The target was plasmid stabilization system protein ParE from Capnocytophaga.

Target sequence: MGKKVKVTWSAVAKIQYYDTLIFWNEHNQSNEYSKKIRAKIKEASSKLSSFPKIGKERPEDREVRQIIVLSHFSLFYRIYEINEDLTEIVIVTFWDNRNDPNKLKF

Starting nanobody, numbered sequentially along the chain like the target: EVQLQASGGGLVQAGGSLRLSCAASGSTSDVNSMAWYRQSPGKERELVAKSLKTLTEYADSVKGRFTISNDAAKNTVDLQMNSLKPEDTAVYYCNAAKKTWTDFTLESHYVWGQGTQVTVSS

In silico complex, binder last:
Amino acid sequence: MGKKVKVTWSAVAKIQYYDTLIFWNEHNQSNEYSKKIRAKIKEASSKLSSFPKIGKERPEDREVRQIIVLSHFSLFYRIYEINEDLTEIVIVTFWDNRNDPNKLKF
Amino acid sequence: EVQLQASGGGLVQAGGSLRLSCAASGSTSDVNSMAWYRQSPGKERELVAKSLKTLTEYADSVKGRFTISNDAAKNTVDLQMNSLKPEDTAVYYCNAAKKTWTDFTLESHYVWGQGTQVTVSS
């Protein structure tokens, strides 16, 4: 009998992620960097599924945690203990840390 | 499907050492973290150590005495157990977290190997 973990993405986080990939494809005239971002995001999701509390708690909302990917991007996520056998981790924001921090929302 | 094979258990005197080994076979590309759990009679199964690449987690009762290591090329995870105590007597189970992707959803669930008995005598 094993515990199940799901890692899912909010609609907002998906949009932010795709917008980021599009921006870098156009900026670089190449999809090499966006492929790297995609691979690192899959790696981060795998880490979260096995080590849910690896991200640092946010001071403004301690239920939100943050991990950094490729030095410049953050995944912000929440952990939901649905029942004894199921944990859901929801990525609520995908963020470029060089953006205006006043626009960051969870 | 993923199969796990554990080995290395046995009888040892207190203060001694044992090394457990676990090998994954089958669809190993779906394996995420690997871990060792243990279960004593009348108790629930508890985490001993978990590993994913360089990330590790240990139960407080084994920190400083046990070391988990992995070899991604061989899909193995080993548990070096030093300074063994009678309280470490248990059936030890290897486990793996198996992942499945669906679009933006990652699902993970445990796969278990057969247990191996570790007995520490005084």
């Amino acid at each position: 009998m094993g515990k199940k973990v799901k890692v899912t993405w909010s609609a907002v986080a998906k949009i932010q992620y795709y917008d980021t990939l599009i921006f870098w494809n156009e900026h670089n005239q190449s999809n090499e960097y966006s492929k790297k971002i995609r691979a690192k995001i899959k790696e981060a999701s795998s880490k979260l599924s096995s080590f849910p509390k690896i991200g640092k708690e946010r001071p403004e909302d301690r239920e939100v945690r943050q991990i950094i990917v490729l030095s410049h991007f953050s995944l912000f996520y929440r952990i939901y203990e649905i029942n004894e056998d199921l944990t859901e981790i929801v990525i609520v924001t995908f963020w470029d840390n060089r953006n205006d921090p006043n626009k960051l929302k969870f | 499907e993923v199969q796990l094979q554990a080995s290395g258990g046995g009888l040892v005197q207190a203060g001694g050492s044992l090394r457990l080994s676990c090998a994954a076979s089958g669809s190993t590309s779906d394996v995420n973290s690997m871990a060792w759990y243990r279960q004593s009679p009348g108790k629930e199964r508890e985490l001993v150590a978990k590993s994913l690449k360089t990330l590790t987690e240990y139960a407080d009762s084994v920190k400083g005495r046990f070391t988990i290591s992995n070899d991604a090329a061989k899909n193995t995870v080993d548990l070096q157990m030093n300074s063994l105590k009678p309280e470490d007597t248990a059936v030890y189970y290897c486990n793996a977290a198996k992942k499945t992707w669906t679009d933006f959803t990652l699902e993970s669930h445990y796969v278990w190997g057969q247990g191996t008995q570790v007995t520490v005598s005084s």

All structures and outcomes described here were predicted computationally, and none was tested by experiment.

## Step 1: N32L/S33Q

In the binder's CDR1, Asn32 hydrogen-bonded to target Ser46, Ser49 and Ser50, and Ser33 to Ser50. The N32L/S33Q variant was predicted to bind far more weakly than the starting design, and no reliable complex emerged. Leucine's side chain cannot form hydrogen bonds, and glutamine may have been too long for this serine-rich helix face.

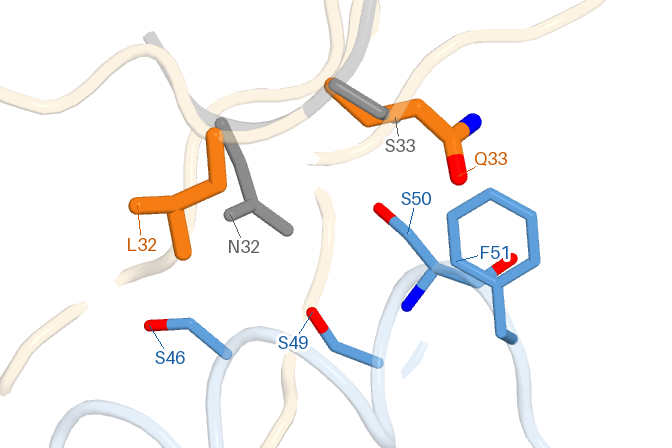
N32L/S33Q, overlaid on the earlier pose near Ser46, Ser49 and Ser50, with old side chains gray, new ones orange and target residues blue. Here and below, any dashes link polar atoms that lie close in one sampled model; the discussion ignores those that don't recur across predictions.

## Step 2: K50L/A97N/Y110W

The binder's Lys50 (CDR2) bonded to the backbone of target Ser50 and lay against Phe51; in CDR3, Ala97 grazed Ser50 and Tyr110 rested on Gly2. The binder with K50L/A97N/Y110W was predicted to underperform the starting design badly. Its placement was uncertain, but losing lysine's hydrogen-bond donor was one plausible cause.

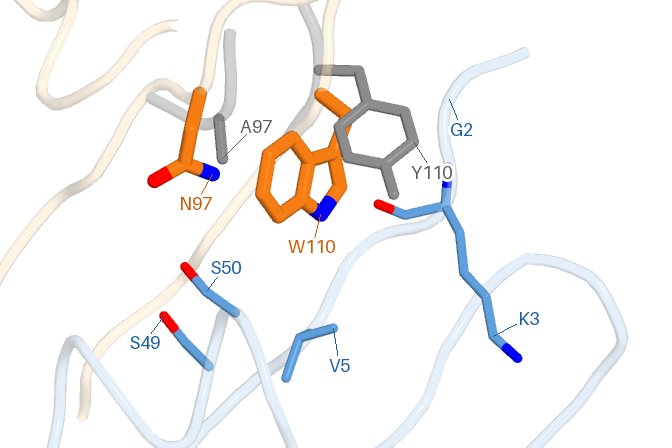
Y110W and A97N near target Gly2, Lys3 and Ser50.

## Step 3: L52M/F104L/Y110Q

Binder Leu52 (CDR2) touched target Lys47 and Phe51, Phe104 (CDR3) covered Trp9, Lys14, Tyr17 and Tyr18, and Tyr110 met Gly2. The computed effect of L52M/F104L/Y110Q on binding was a large reduction from the starting design. Met52 added Ser46, Leu104 lost Lys14, and Gln110 moved to Lys3. Packing of binder Asn32 on Ser46 and Thr105 on Thr8 also disappeared, leaving no single edit clearly responsible.

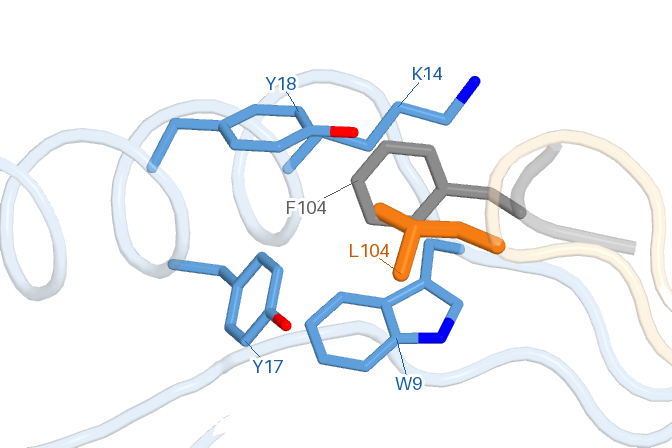
F104L beside target Trp9, Lys14, Tyr17 and Tyr18.

## Step 4: L52T/Y110K

L52T/Y110K altered the binder's contacts with target Lys47 and Phe51, and with Gly2. The variant was expected to bind much more weakly than the starting design and could not be placed with confidence. Threonine offers less hydrophobic surface, while Lys110 may have been repelled by the target's lysine-rich N-terminus.

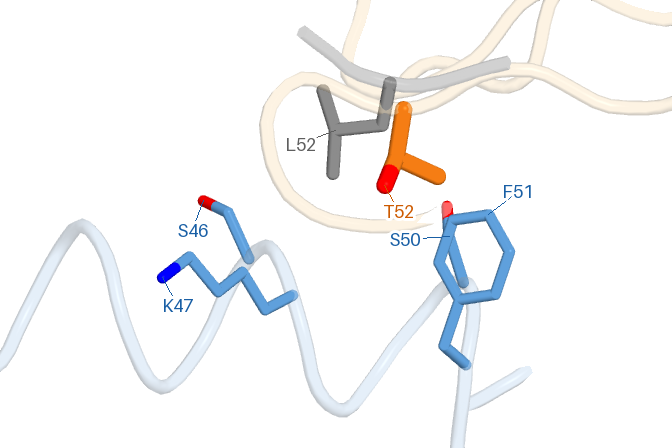
L52T, overlaid on the earlier pose near target Lys47 and Phe51.

## Step 5: F104L/Y110H

F104L/Y110H replaced the binder's rings at the target's Trp9/Lys14/Tyr17/Tyr18 patch and at Gly2. This binder was predicted to outbind the starting design and became the best design so far. Leu104 kept the aromatic partners, while His110 packed against Gly2 and Lys3 and hydrogen-bonded to the Lys3 backbone. Binder Asp103 also gained a bond to Tyr18. Since F104L had appeared in step 3 too, histidine's combination of ring and polar nitrogens may have made the difference.

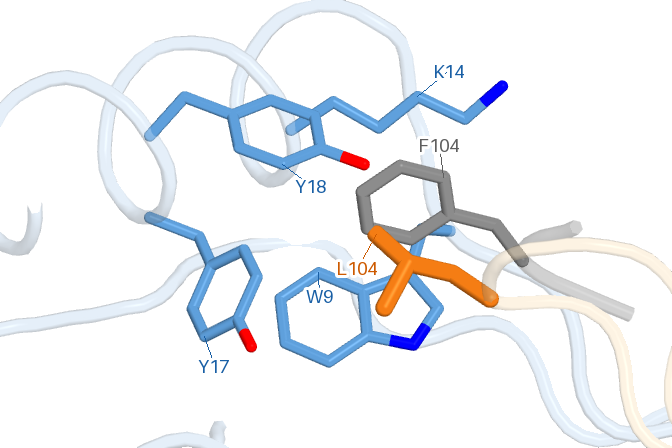
F104L among target Trp9, Lys14, Tyr17 and Tyr18.

## Step 6: N32A/K99R/H109F

Binder Asn32 bonded to the target's helical serines, whereas Lys99 and His109 in CDR3 only brushed Ser46 and Lys4. The modelled effect of N32A/K99R/H109F, against the best design so far, was a steep fall in binding. No dependable pose resulted, perhaps because alanine removed the amide's hydrogen bonds.

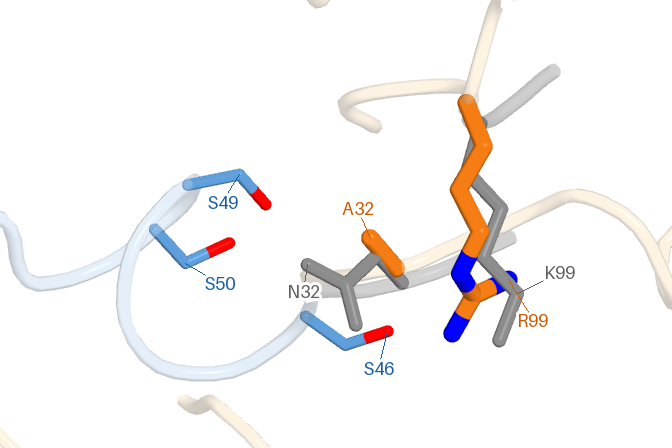
N32A and K99R, overlaid on the earlier pose near target Ser46, Ser49 and Ser50.

## Step 7: L52M/T54S/S108L

Binder Leu52 now packed only on target Phe51, Thr54 had no stable partner, and Ser108 (CDR3) paired backbone to backbone with Val5. The L52M/T54S/S108L variant was predicted to bind more strongly than the best design so far, and it was carried forward. Met52 spanned Ser46, Lys47 and Phe51, while Ser54 stayed free. Leu108 kept the pairing and packed against Val5 and Ser49, probably filling space between the target's strand and helix. The acceptance of L52M here, and F104L earlier, cast suspicion on Y110Q in step 3.

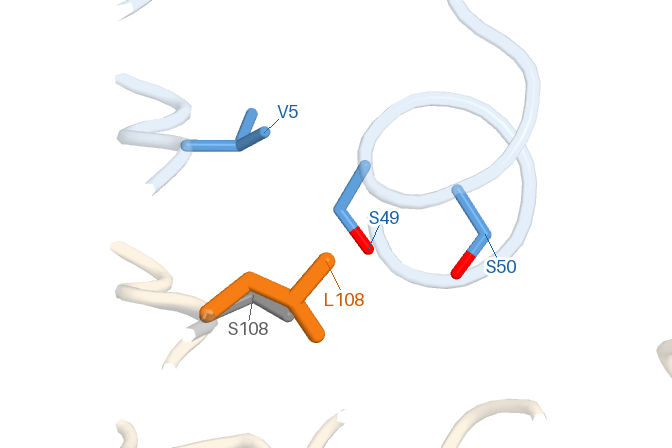
S108L beside target Val5, Ser49 and Ser50.

## Step 8: K53I/T56S/L104N/L108F

In the binder's CDR2, Lys53 and Thr56 skimmed target Glu43 and Phe51; Leu104 occupied the aromatic patch, and Leu108 lay against Val5 and Ser49. With K53I/T56S/L104N/L108F, the binder fell far short of the best design so far in predicted binding. The complex was left unresolved. Asparagine was probably too polar for the patch, and phenylalanine may have crowded position 108.

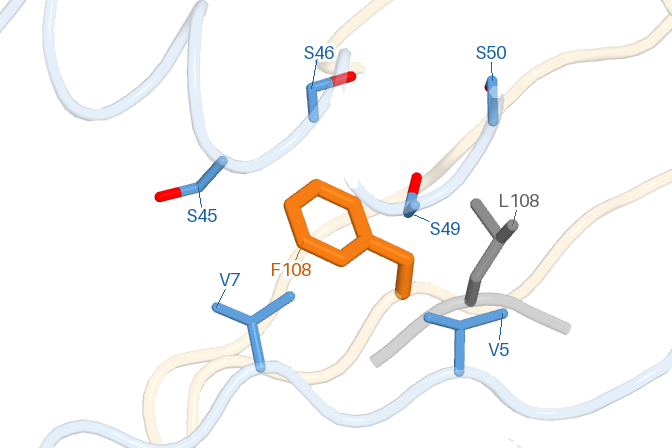
L108F near target Val5, Val7 and Ser49.

## Step 9: N32S/K53Y/D103Y/L108A

Binder Asn32 engaged the target serines, Lys53 grazed Glu43, Asp103 bonded to Tyr18, and Leu108 contacted Val5 and Ser49. The computed effect of N32S/K53Y/D103Y/L108A was a large loss of binding relative to the best design so far. Ser32 and Tyr53 made only glancing contacts, Tyr103 had no steady partner, and Ala108 retained just the backbone bond. A regained salt bridge from binder Glu107 to Lys4 apparently could not compensate.

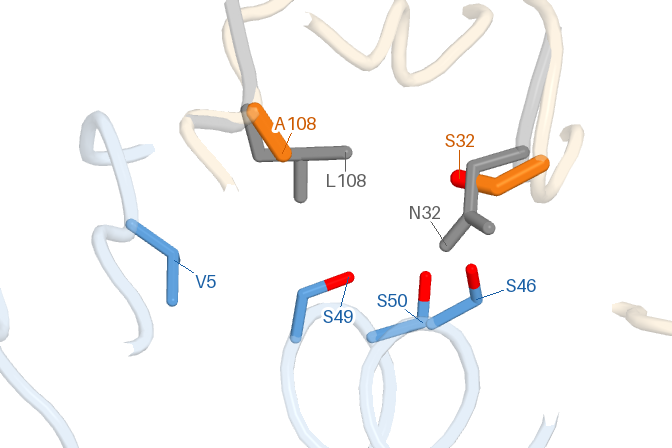
L108A and N32S near target Val5, Ser46, Ser49 and Ser50.

## Step 10: N32T/L108Y

N32T/L108Y changed two binder residues that both touched target Ser49. The variant was expected to bind far more weakly than the best design so far, and its position on the target was uncertain. Threonine probably lacked asparagine's reach, and tyrosine may have been too bulky beside Val5.

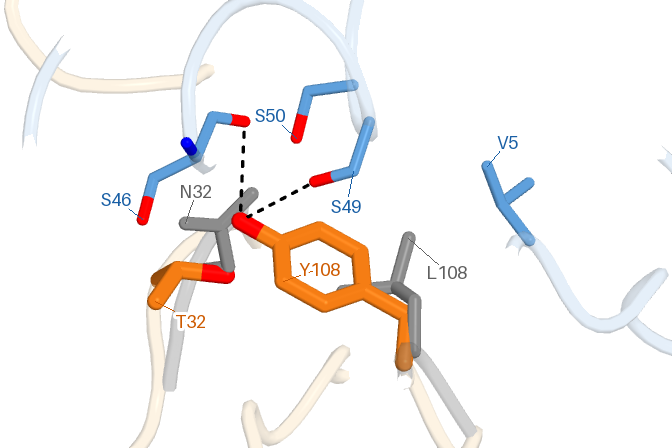
L108Y and N32T near target Val5, Ser46, Ser49 and Ser50.

## Step 11: N32D/S33T/L55F/T105N

Binder Asn32 and Ser33 bonded to the target serines, Leu55 (CDR2) touched Lys47, Phe51 and Ile54, and Thr105 (CDR3) rested on Lys6. The N32D/S33T/L55F/T105N binder was predicted to underperform the best design so far by a wide margin. Thr33 held Ser50 and Asn105 bonded to the Trp9 backbone, but Phe55 lost Lys47 and Asp32 bonded only to Ser46. Aspartate lacks the amide donor, which may have mattered more than the bonds gained elsewhere.

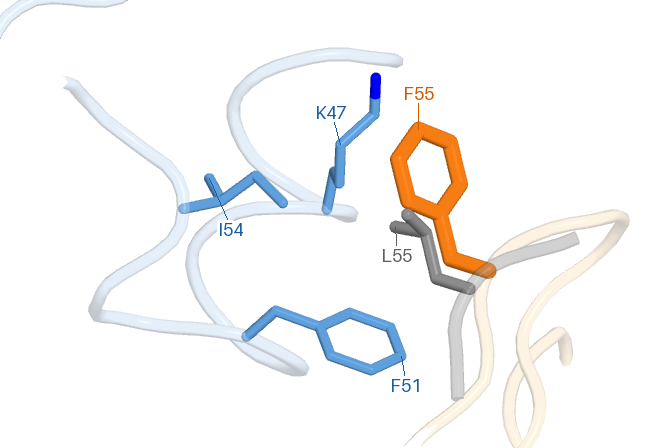
L55F beside target Lys47, Phe51 and Ile54.

## Step 12: D30N/K53G/K98L/E107T

Binder Asp30 (CDR1) and Lys98 (CDR3) had no lasting target contacts, Lys53 grazed Glu43, and Glu107 brushed Val5 and Lys6. The predicted effect of D30N/K53G/K98L/E107T on binding was an improvement, making this the best design so far. Of the new residues, only Thr107 engaged the target, packing on Lys4, while hydrogen bonds from binder Lys99 to Ser46 and Asp103 to Tyr18 disappeared. The contacts did not explain the gain, although β-branched threonine may have favored the strand conformation that pairs with the target.

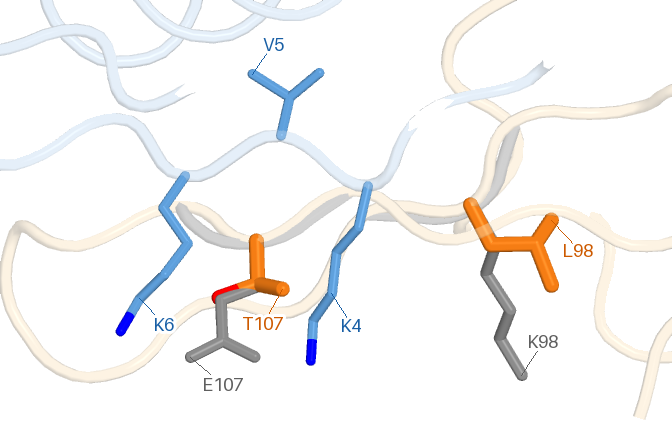
E107T and K98L, with target Lys4, Val5 and Lys6.

## Step 13: S33N/T56Q/W101L/L108A

Binder Ser33 bonded to target Ser50, Thr56 skimmed Phe51, Trp101 (CDR3) lay on Lys42 and Ser45, and Leu108 met Val5 and Ser49. The S33N/T56Q/W101L/L108A variant showed far weaker modelled binding than the best design so far. Gln56 and Leu101 had no stable contacts, Asn33 grazed Glu26, and Ala108 grazed Ile22 and Glu26. Shrinking two hydrophobic anchors together may have let the binder leave its site.

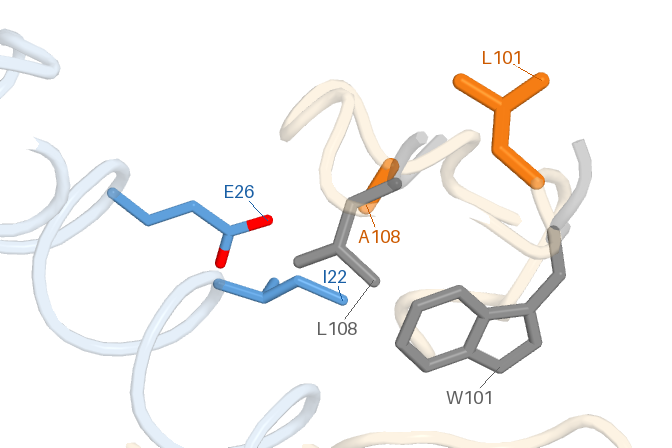
L108A and W101L near target Ile22 and Glu26, with the old binder overlaid on the new pose.

## Step 14: T56A/L104Y/L108F

Binder Thr56 lightly touched target Phe51, Leu104 sat on the aromatic patch, and Leu108 lay between strand and helix. The T56A/L104Y/L108F binder was predicted to trail the best design so far considerably and yielded no trustworthy complex. Position 104 had accommodated a ring at the start, so Phe108, shared with step 8, was the likelier culprit.

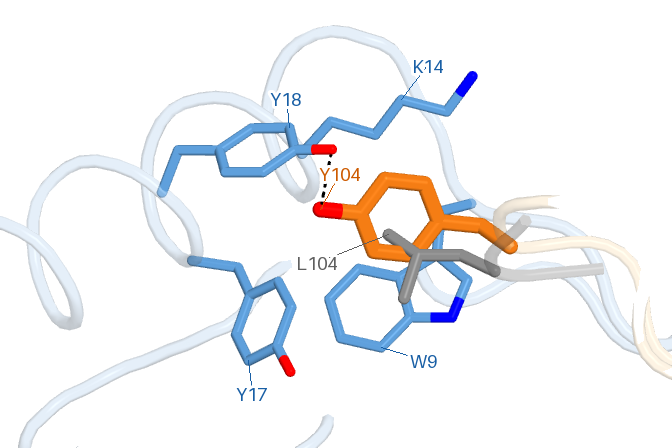
L104Y near target Trp9, Lys14, Tyr17 and Tyr18.

## Step 15: S51T/L55V/T107S

Binder Ser51 (CDR2) grazed target Phe51, Leu55 covered Lys47, Phe51 and Ile54, and Thr107 touched Lys4. The computed effect of S51T/L55V/T107S was a sharp drop in binding from the best design so far. The binder adopted a different pose, with Val55 on target Ile82 and the other two edited residues disengaged. Valine may have been too short for the original hydrophobic patch.

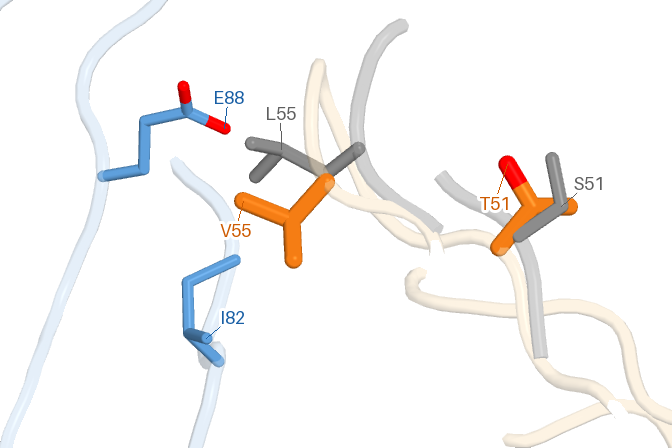
L55V and S51T near target Ile82 and Glu88, with the old binder overlaid on the new pose.

## Step 16: T56A/A97P/L108I

Binder Thr56 and Ala97 brushed target Phe51 and Ser50, respectively, and Leu108 contacted Val5 and Ser49. The T56A/A97P/L108I variant was expected to bind much more weakly than the best design so far. Ile108 preserved leucine's contacts and Ala56 still grazed Phe51, but Pro97 lost Ser50 and binder Leu106 lost Ser49. These modest changes hardly explained the decline; proline may have distorted the base of CDR3.

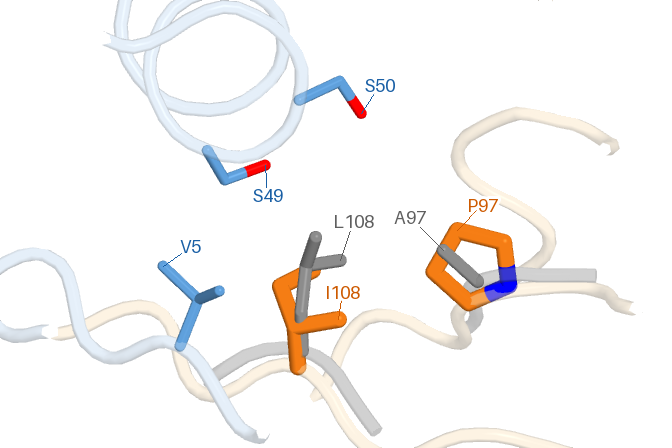
L108I and A97P near target Val5, Ser49 and Ser50.

## The final design and the target's preferences

The best design overall came from step 12 and carried D30N/L52M/K53G/T54S/K98L/F104L/E107T/S108L/Y110H. It had a confidently modelled interface and was predicted to bind far better than the starting nanobody.

Final sequence: EVQLQASGGGLVQAGGSLRLSCAASGSTSNVNSMAWYRQSPGKERELVAKSMGSLTEYADSVKGRFTISNDAAKNTVDLQMNSLKPEDTAVYYCNAALKTWTDLTLTLHHVWGQGTQVTVSS

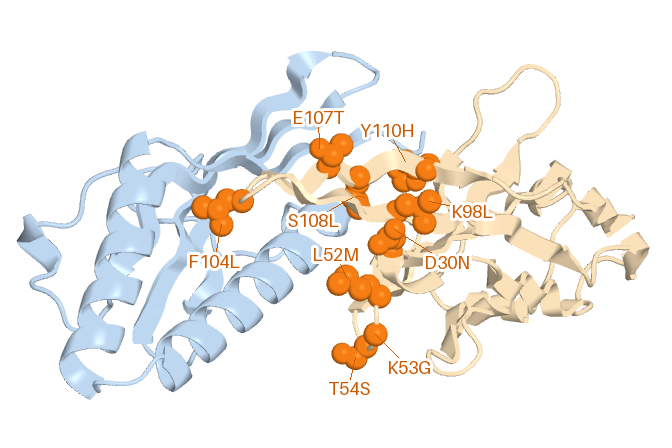
The final complex, with the target pale blue, the binder pale orange and side chains differing from the start as orange spheres.

Because edits always came in groups, preferences at individual positions remained inferences. The predictions favored a CDR3 running along the target's N-terminal strand, with binder Leu106 and Leu108 pairing through their backbones with Val7 and Val5 and packing toward the helix. Binder Thr107 lay on Lys4, and His110 bonded to the Lys3 backbone. Hydrophobic side chains covered the flanks: binder Leu104 on Trp9, Tyr17 and Tyr18, Trp101 on Lys42 and Ser45, and Met52 and Leu55 around Lys47 and Phe51. The target's helical serines called for polar partners, supplied by binder Asn32, Ser33 and Lys50.

The predictions disfavored every variant that replaced Asn32 or Ser33, exchanged Leu108 for an aromatic residue, alanine or isoleucine, or shortened Leu55 or Trp101. They favored keeping the polar network on the serines intact and surrounding it with closely fitting hydrophobic side chains.